User: Which surface of acylphosphatase does this nanobody cover?

Target: MKQHLKIYISGHVQGVFFRVSTQKKANRFGITGWVRNCADGRVEIDASGEQTDMEEFINWCHQGPNSAQVSHVSTQPLPDAIASRHFKIH

Starting nanobody: QVQLQESGGGLVQAGGSLRLSCAASGRTSSIKIMGWFRQAPGKEREFVAAVIWSSGITYNADSVKGRFTISRDNAKNTVSLQMNSLKPEDTAVYYCAAEAPVAGTPVGDTYWGQGTQVTVSS

Folding the sequences together gives this model.
Amino acid sequence: MKQHLKIYISGHVQGVFFRVSTQKKANRFGITGWVRNCADGRVEIDASGEQTDMEEFINWCHQGPNSAQVSHVSTQPLPDAIASRHFKIH
Amino acid sequence: QVQLQESGGGLVQAGGSLRLSCAASGRTSSIKIMGWFRQAPGKEREFVAAVIWSSGITYNADSVKGRFTISRDNAKNTVSLQMNSLKPEDTAVYYCAAEAPVAGTPVGDTYWGQGTQVTVSS
């Protein structure tokens, strides 16, 4: 089953190579979409992929790269969109 | 906005040591983190080590813990990677990386060097 989620990651998550690490994990799990730094200090992810792969990706988001300290991960379902073939850093 | 220049790569026998250096220039006052990634032939680029610029706290990948040490020199905007007890599997192109916000733009605040080759022979 395909999922399309908006994911917000809170904590000490900017300036710690989070976005580069997210792209690597997304590519490994076949997740497409994008990641960006938000002005409020969070990291925002638009993620599409298969349900089982998405579950593993979200589990990783609770940890992040070694240099990060993740305090909260929120997810919100989004309407289906035309599938991207890539995962990009915005 | 930020330019990174690696040096110190080369050929070394297993068990040997190398020290990599990376100098940052340009708009270096906004650097938040600097570090090293590596890419072996046929593999994805992987994290090696990093230092948080404000705190000096360092992080290493599990595969290099106890063997590699990252250090910084804030006055020179330079990071170094001391690599001891080198193994053939450490053979890779090593890339310096930095995150530094670019004023007035939402994109492109991660910067990469050109890479330096490290080859460890048995």

Reply: It covers the target's G15–F17 loop, the adjoining helix around V20 and K24, and a second loop at N66 and S67. Numbering runs sequentially along each chain, without an antibody scheme. Every structure here is modelled, and every effect on binding comes from calculation rather than experiment.

User: What does the nanobody mutation I33G do?

Reply: I33, in CDR1, rests against the target's G15, V16 and F17. The mutant is predicted to bind more weakly than the starting design. No reliable pose emerges, perhaps because glycine removes a hydrophobic surface that seats the target loop.

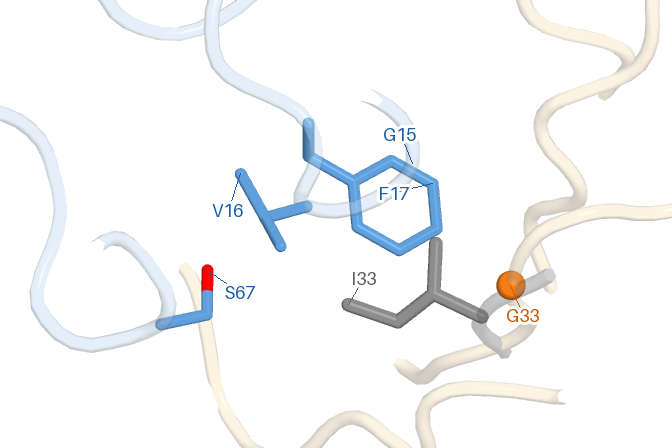
I33G near target G15, V16, F17 and S67, with the old side chain gray, the new one orange and target residues blue. Only one of the repeated predictions is pictured each time, with dashes for its possible hydrogen bonds; a bond that most other predictions lack is treated as absent in the text.

User: What about Y59Q+E99T?

Reply: Y59 in CDR2 lies against target N66 and S67. E99 in CDR3 touches target G15 and F17 and hydrogen-bonds to their backbone. The pair brings a large predicted loss, and the model cannot place the binder confidently. Losing the aromatic ring or the carboxylate could be responsible.

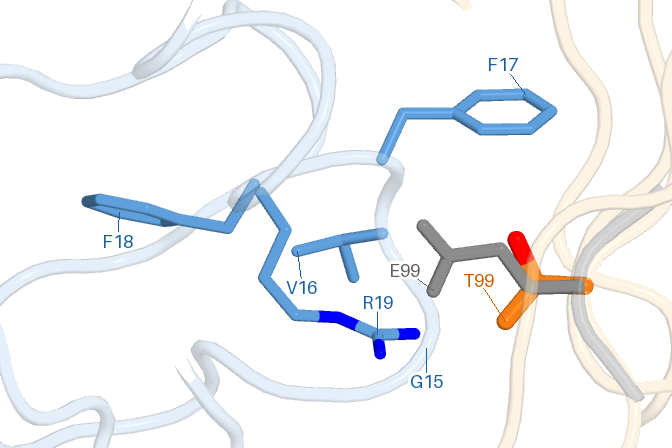
E99T, laid onto the earlier pose, beside target residues G15 through R19.

User: And K32N+S54Y?

Reply: K32 in CDR1 touches target G15, while S54 in CDR2 has no stable contact. The calculation favors this mutant, which becomes the best design so far. N32 still meets G15, Y54 finds no steady partner, and the binder's I33 loses its G15 contact. These contacts do not explain the gain, and neither mutation can be credited alone.

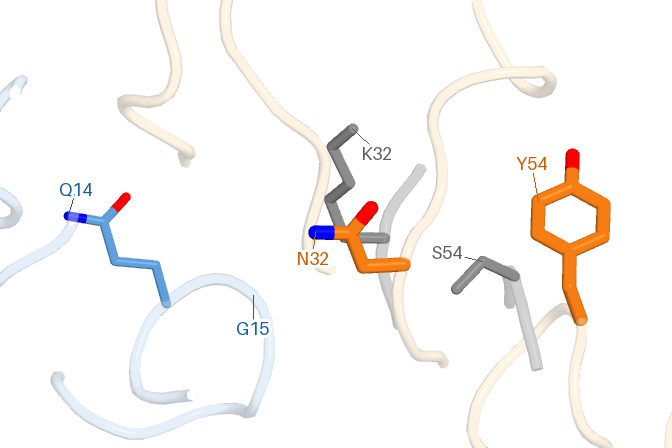
K32N+S54Y, with target Q14 and G15.

User: Keeping those two, what happens with V102P+T110E?

Reply: Both are in CDR3, where V102 has no lasting target contact and T110 sits against target V20. The combination is expected to hurt. P102 stays unengaged, while E110 hydrogen-bonds to the V20 backbone, evidently without offsetting whatever the pair costs.

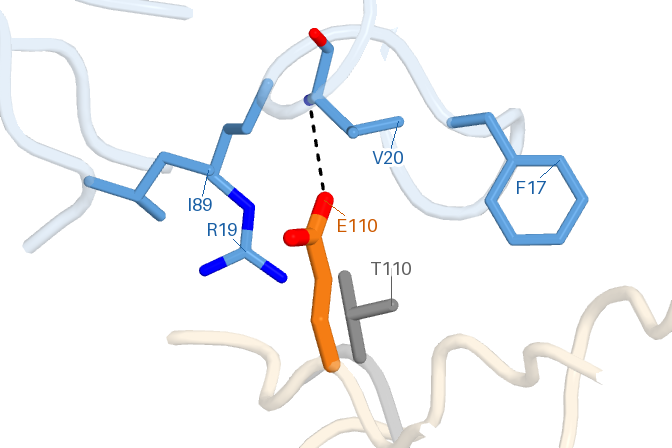
T110E among target F17, R19, V20 and I89.

User: How does I33Y+Y59H fare?

Reply: In the best design so far, I33 contacts target V16 and F17, and Y59 contacts target N66 and S67. Predicted binding is much weaker, with no dependable pose. Tyrosine may crowd the first loop, or histidine may cover the second poorly.

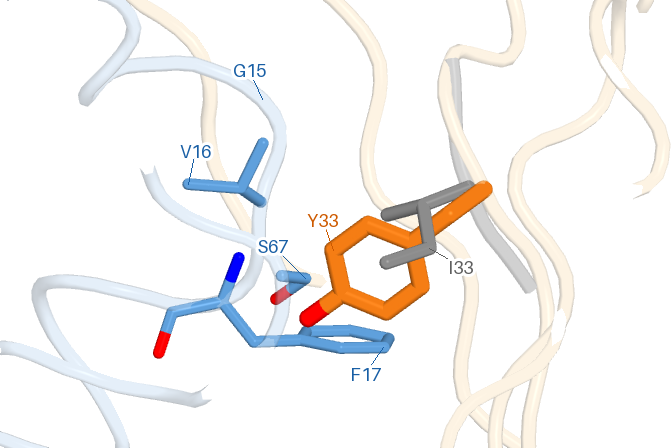
I33Y, laid onto the earlier pose, near target G15, V16, F17 and S67.

User: What does T110E do alone?

Reply: It replaces the threonine lying against target V20, and the calculation disfavors it. E110 now leans on target R19 without forming a salt bridge. A small, uncharged side chain probably suits this partly hydrophobic spot better, which would fit both mutants containing E110.

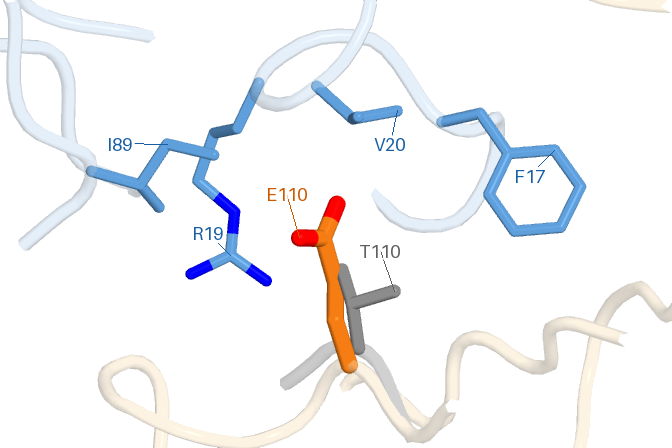
T110E beside target F17, R19, V20 and I89.

User: What about M34D?

Reply: M34 in CDR1 only grazes target F17. The predicted loss is large, and no trustworthy pose remains. This position usually points into a nanobody's core, so a buried charge may disturb the support beneath CDR1.

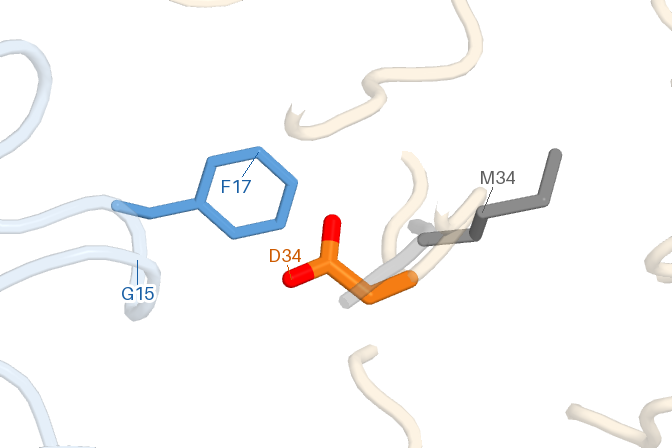
M34D, laid onto the earlier pose, with target G15 and F17.

User: And P106L?

Reply: P106 in CDR3 nestles against target A39. This mutant is predicted to bind more weakly. Leucine gives up that contact and merely brushes target Q14, suggesting that proline's ring fits better here or helps shape the loop.

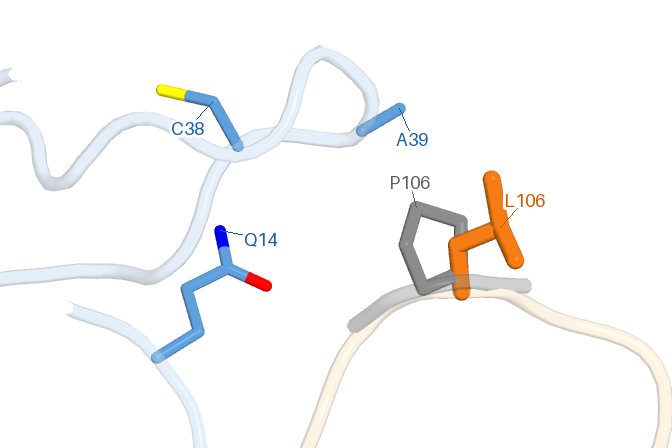
P106L near target Q14, C38 and A39.

User: What happens with W53A?

Reply: W53 in CDR2 has no consistent contact with the target. Predicted binding is essentially unchanged, and the mutation is not kept. Alanine makes no steady contact either, so the large ring seems to contribute little to this interface.

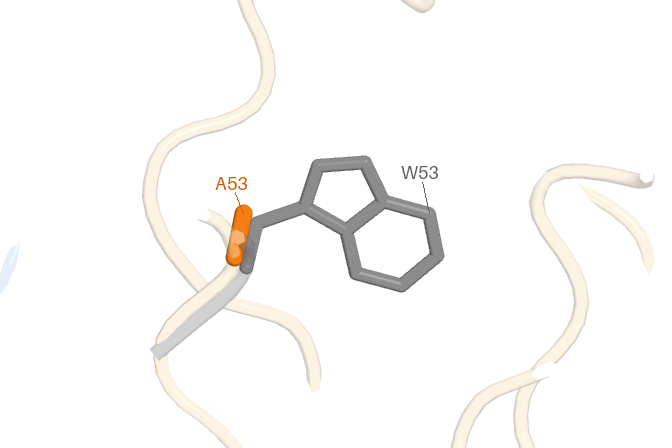
W53A, with no target residue close enough to draw.

User: How about V102P alone?

Reply: V102 has no regular partner on the target. The calculation is about neutral on this mutation, so valine stays. Proline also remains unengaged, which supports T110E as the source of the earlier pair's predicted loss.

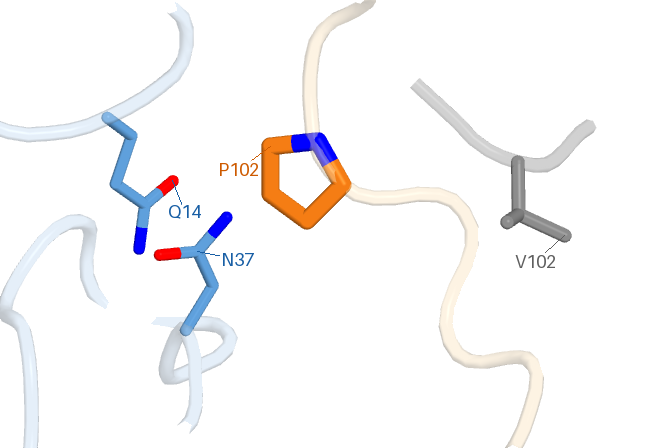
V102P near target Q14 and N37, with the old binder laid onto the new pose.

User: What does I33G+I57K do?

Reply: I33 contacts target V16 and F17, while I57 in CDR2 has no stable contact. Together the mutations are expected to hurt. G33 only skims target G15 and F17, and K57 finds no partner. The binder's I52 now reaches target V16 and S67, and its Y54 reaches target H12, but these contacts apparently fail to compensate.

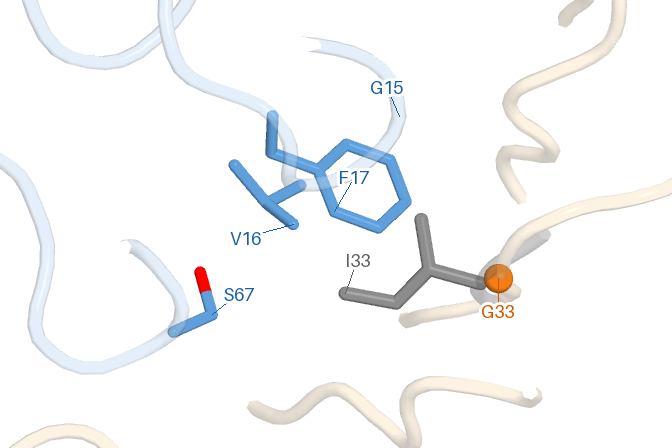
I33G with target G15, V16, F17 and S67.

User: And G108P?

Reply: G108 in CDR3 makes a backbone hydrogen bond to target R19. The mutant is predicted to bind much more tightly and becomes the best design so far. P108 presses against target Q14 and G15 and makes a backbone hydrogen bond to target N37, while the binder's P106 leaves target A39. Proline probably adds a snug contact surface and restrains the loop in a suitable shape.

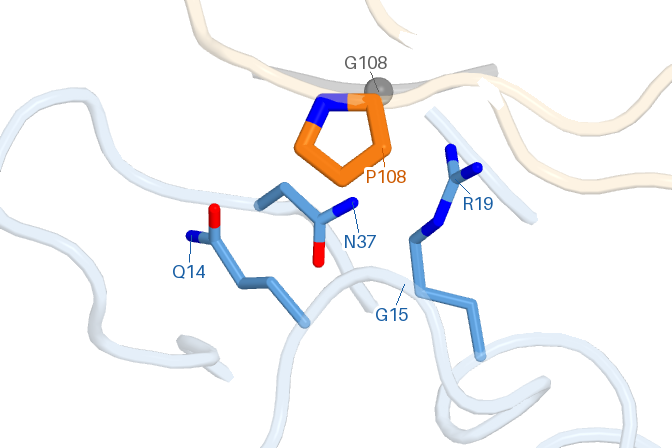
G108P among target Q14, G15, R19 and N37.

User: With P108 carried forward, what about M34R?

Reply: M34 still makes only a glancing contact with target F17. The calculation strongly disfavors arginine here. R34 also just grazes F17, and the binder's N32 gains a hydrogen bond to the target's G15 backbone, so the contacts do not explain the loss. Since both charges fare badly, this position probably needs a hydrophobic side chain for structural reasons.

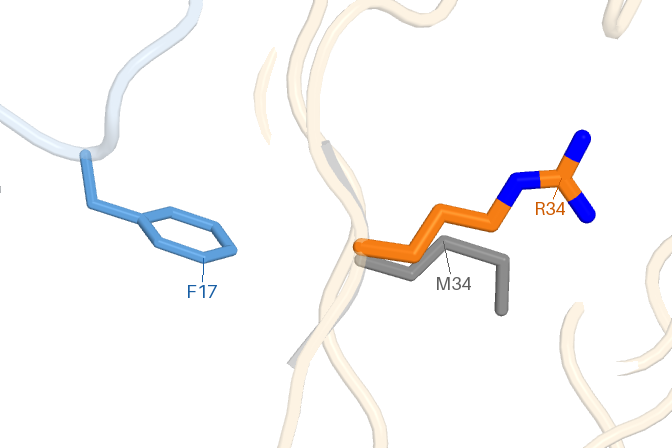
M34R beside target F17.

User: How does I33G alone behave in this background?

Reply: It removes the side chain touching target V16 and F17, and the result is a predicted loss. G33 scarcely reaches target G15 and F17, while binder I52 again picks up target V16 and S67, and binder Y54 picks up target H12. All three G33 mutants are disfavored, suggesting that neighbors cannot replace isoleucine's direct packing.

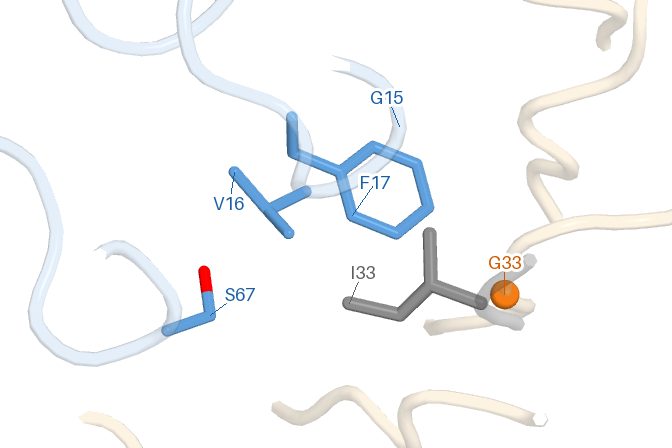
I33G near target G15, V16, F17 and S67.

User: What about E99Y+P108W?

Reply: E99 now hydrogen-bonds to the backbone of target G15, V16 and F17, touches G15 and F17, and forms a salt bridge with target R19. P108 contacts target Q14, G15 and N37. Much weaker binding is predicted, and the pose becomes uncertain. Tyrosine cannot reproduce the carboxylate's bonds, and tryptophan may crowd or loosen the loop, though their effects cannot be separated.

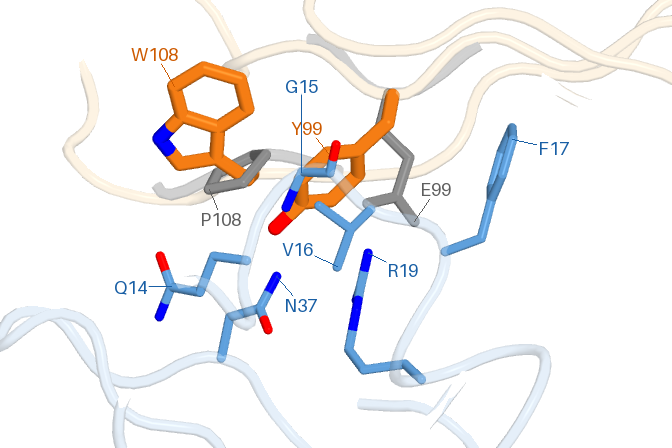
E99Y+P108W, laid onto the earlier pose, with target Q14 through F17, R19 and N37.

User: And E99W+D109Y?

Reply: E99 holds the target loop's backbone, and both it and D109 in CDR3 form salt bridges with target R19. This pair is expected to hurt greatly. No convincing pose is found, plausibly because bulky aromatics replace both of the arginine's acidic partners.

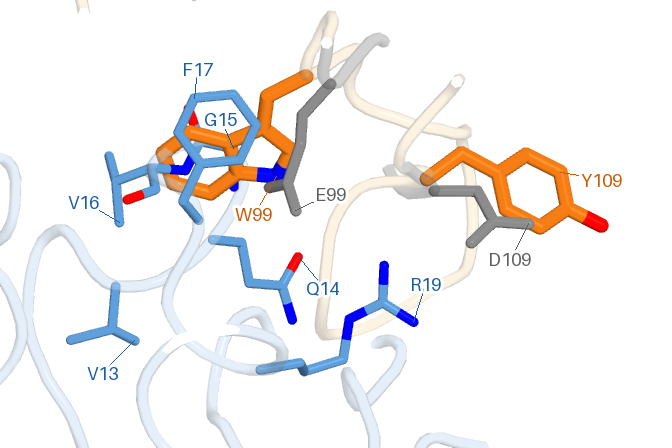
E99W+D109Y, laid onto the earlier pose, with target V13 through F17 and R19.

User: Which design comes out best overall?

Reply: The one carrying K32N+S54Y+G108P. It has a confidently modelled interface and is predicted to bind much more tightly than the start.

Final nanobody: QVQLQESGGGLVQAGGSLRLSCAASGRTSSINIMGWFRQAPGKEREFVAAVIWYSGITYNADSVKGRFTISRDNAKNTVSLQMNSLKPEDTAVYYCAAEAPVAGTPVPDTYWGQGTQVTVSS

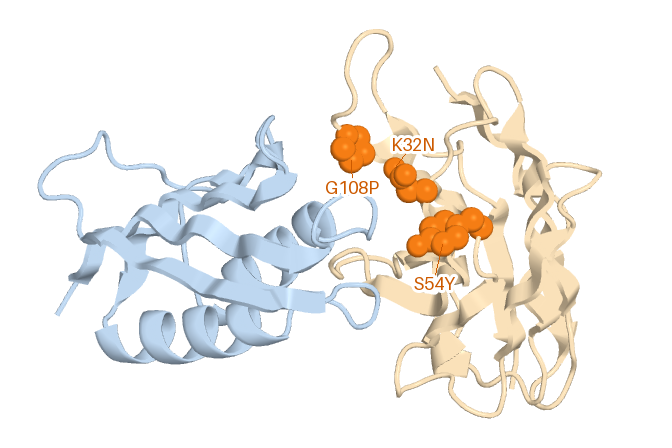
The final complex, with the target pale blue, the binder pale orange and side chains that differ from the start as orange spheres.

User: What does this target want from a binder?

Reply: The predictions favor hydrophobic packing around the target's V16, F17 and V20, supplied by binder I33, F37, A50, A97 and W112. They also favor a carboxylate at binder position 99, where it can accept hydrogen bonds from the loop backbone and join D109 in pairing with target R19. Proline at 108 fits against target Q14 and G15, a small uncharged residue suits 110, and Y59 covers target N66 and S67.

The calculations argue against glycine at 33, either charge at 34, glutamate at 110 and, at least before G108P, leucine at 106. Every mutant replacing E99 or Y59 is strongly disfavored, although each includes a second mutation. Binder positions 53 and 102 appear tolerant of the substitutions tried.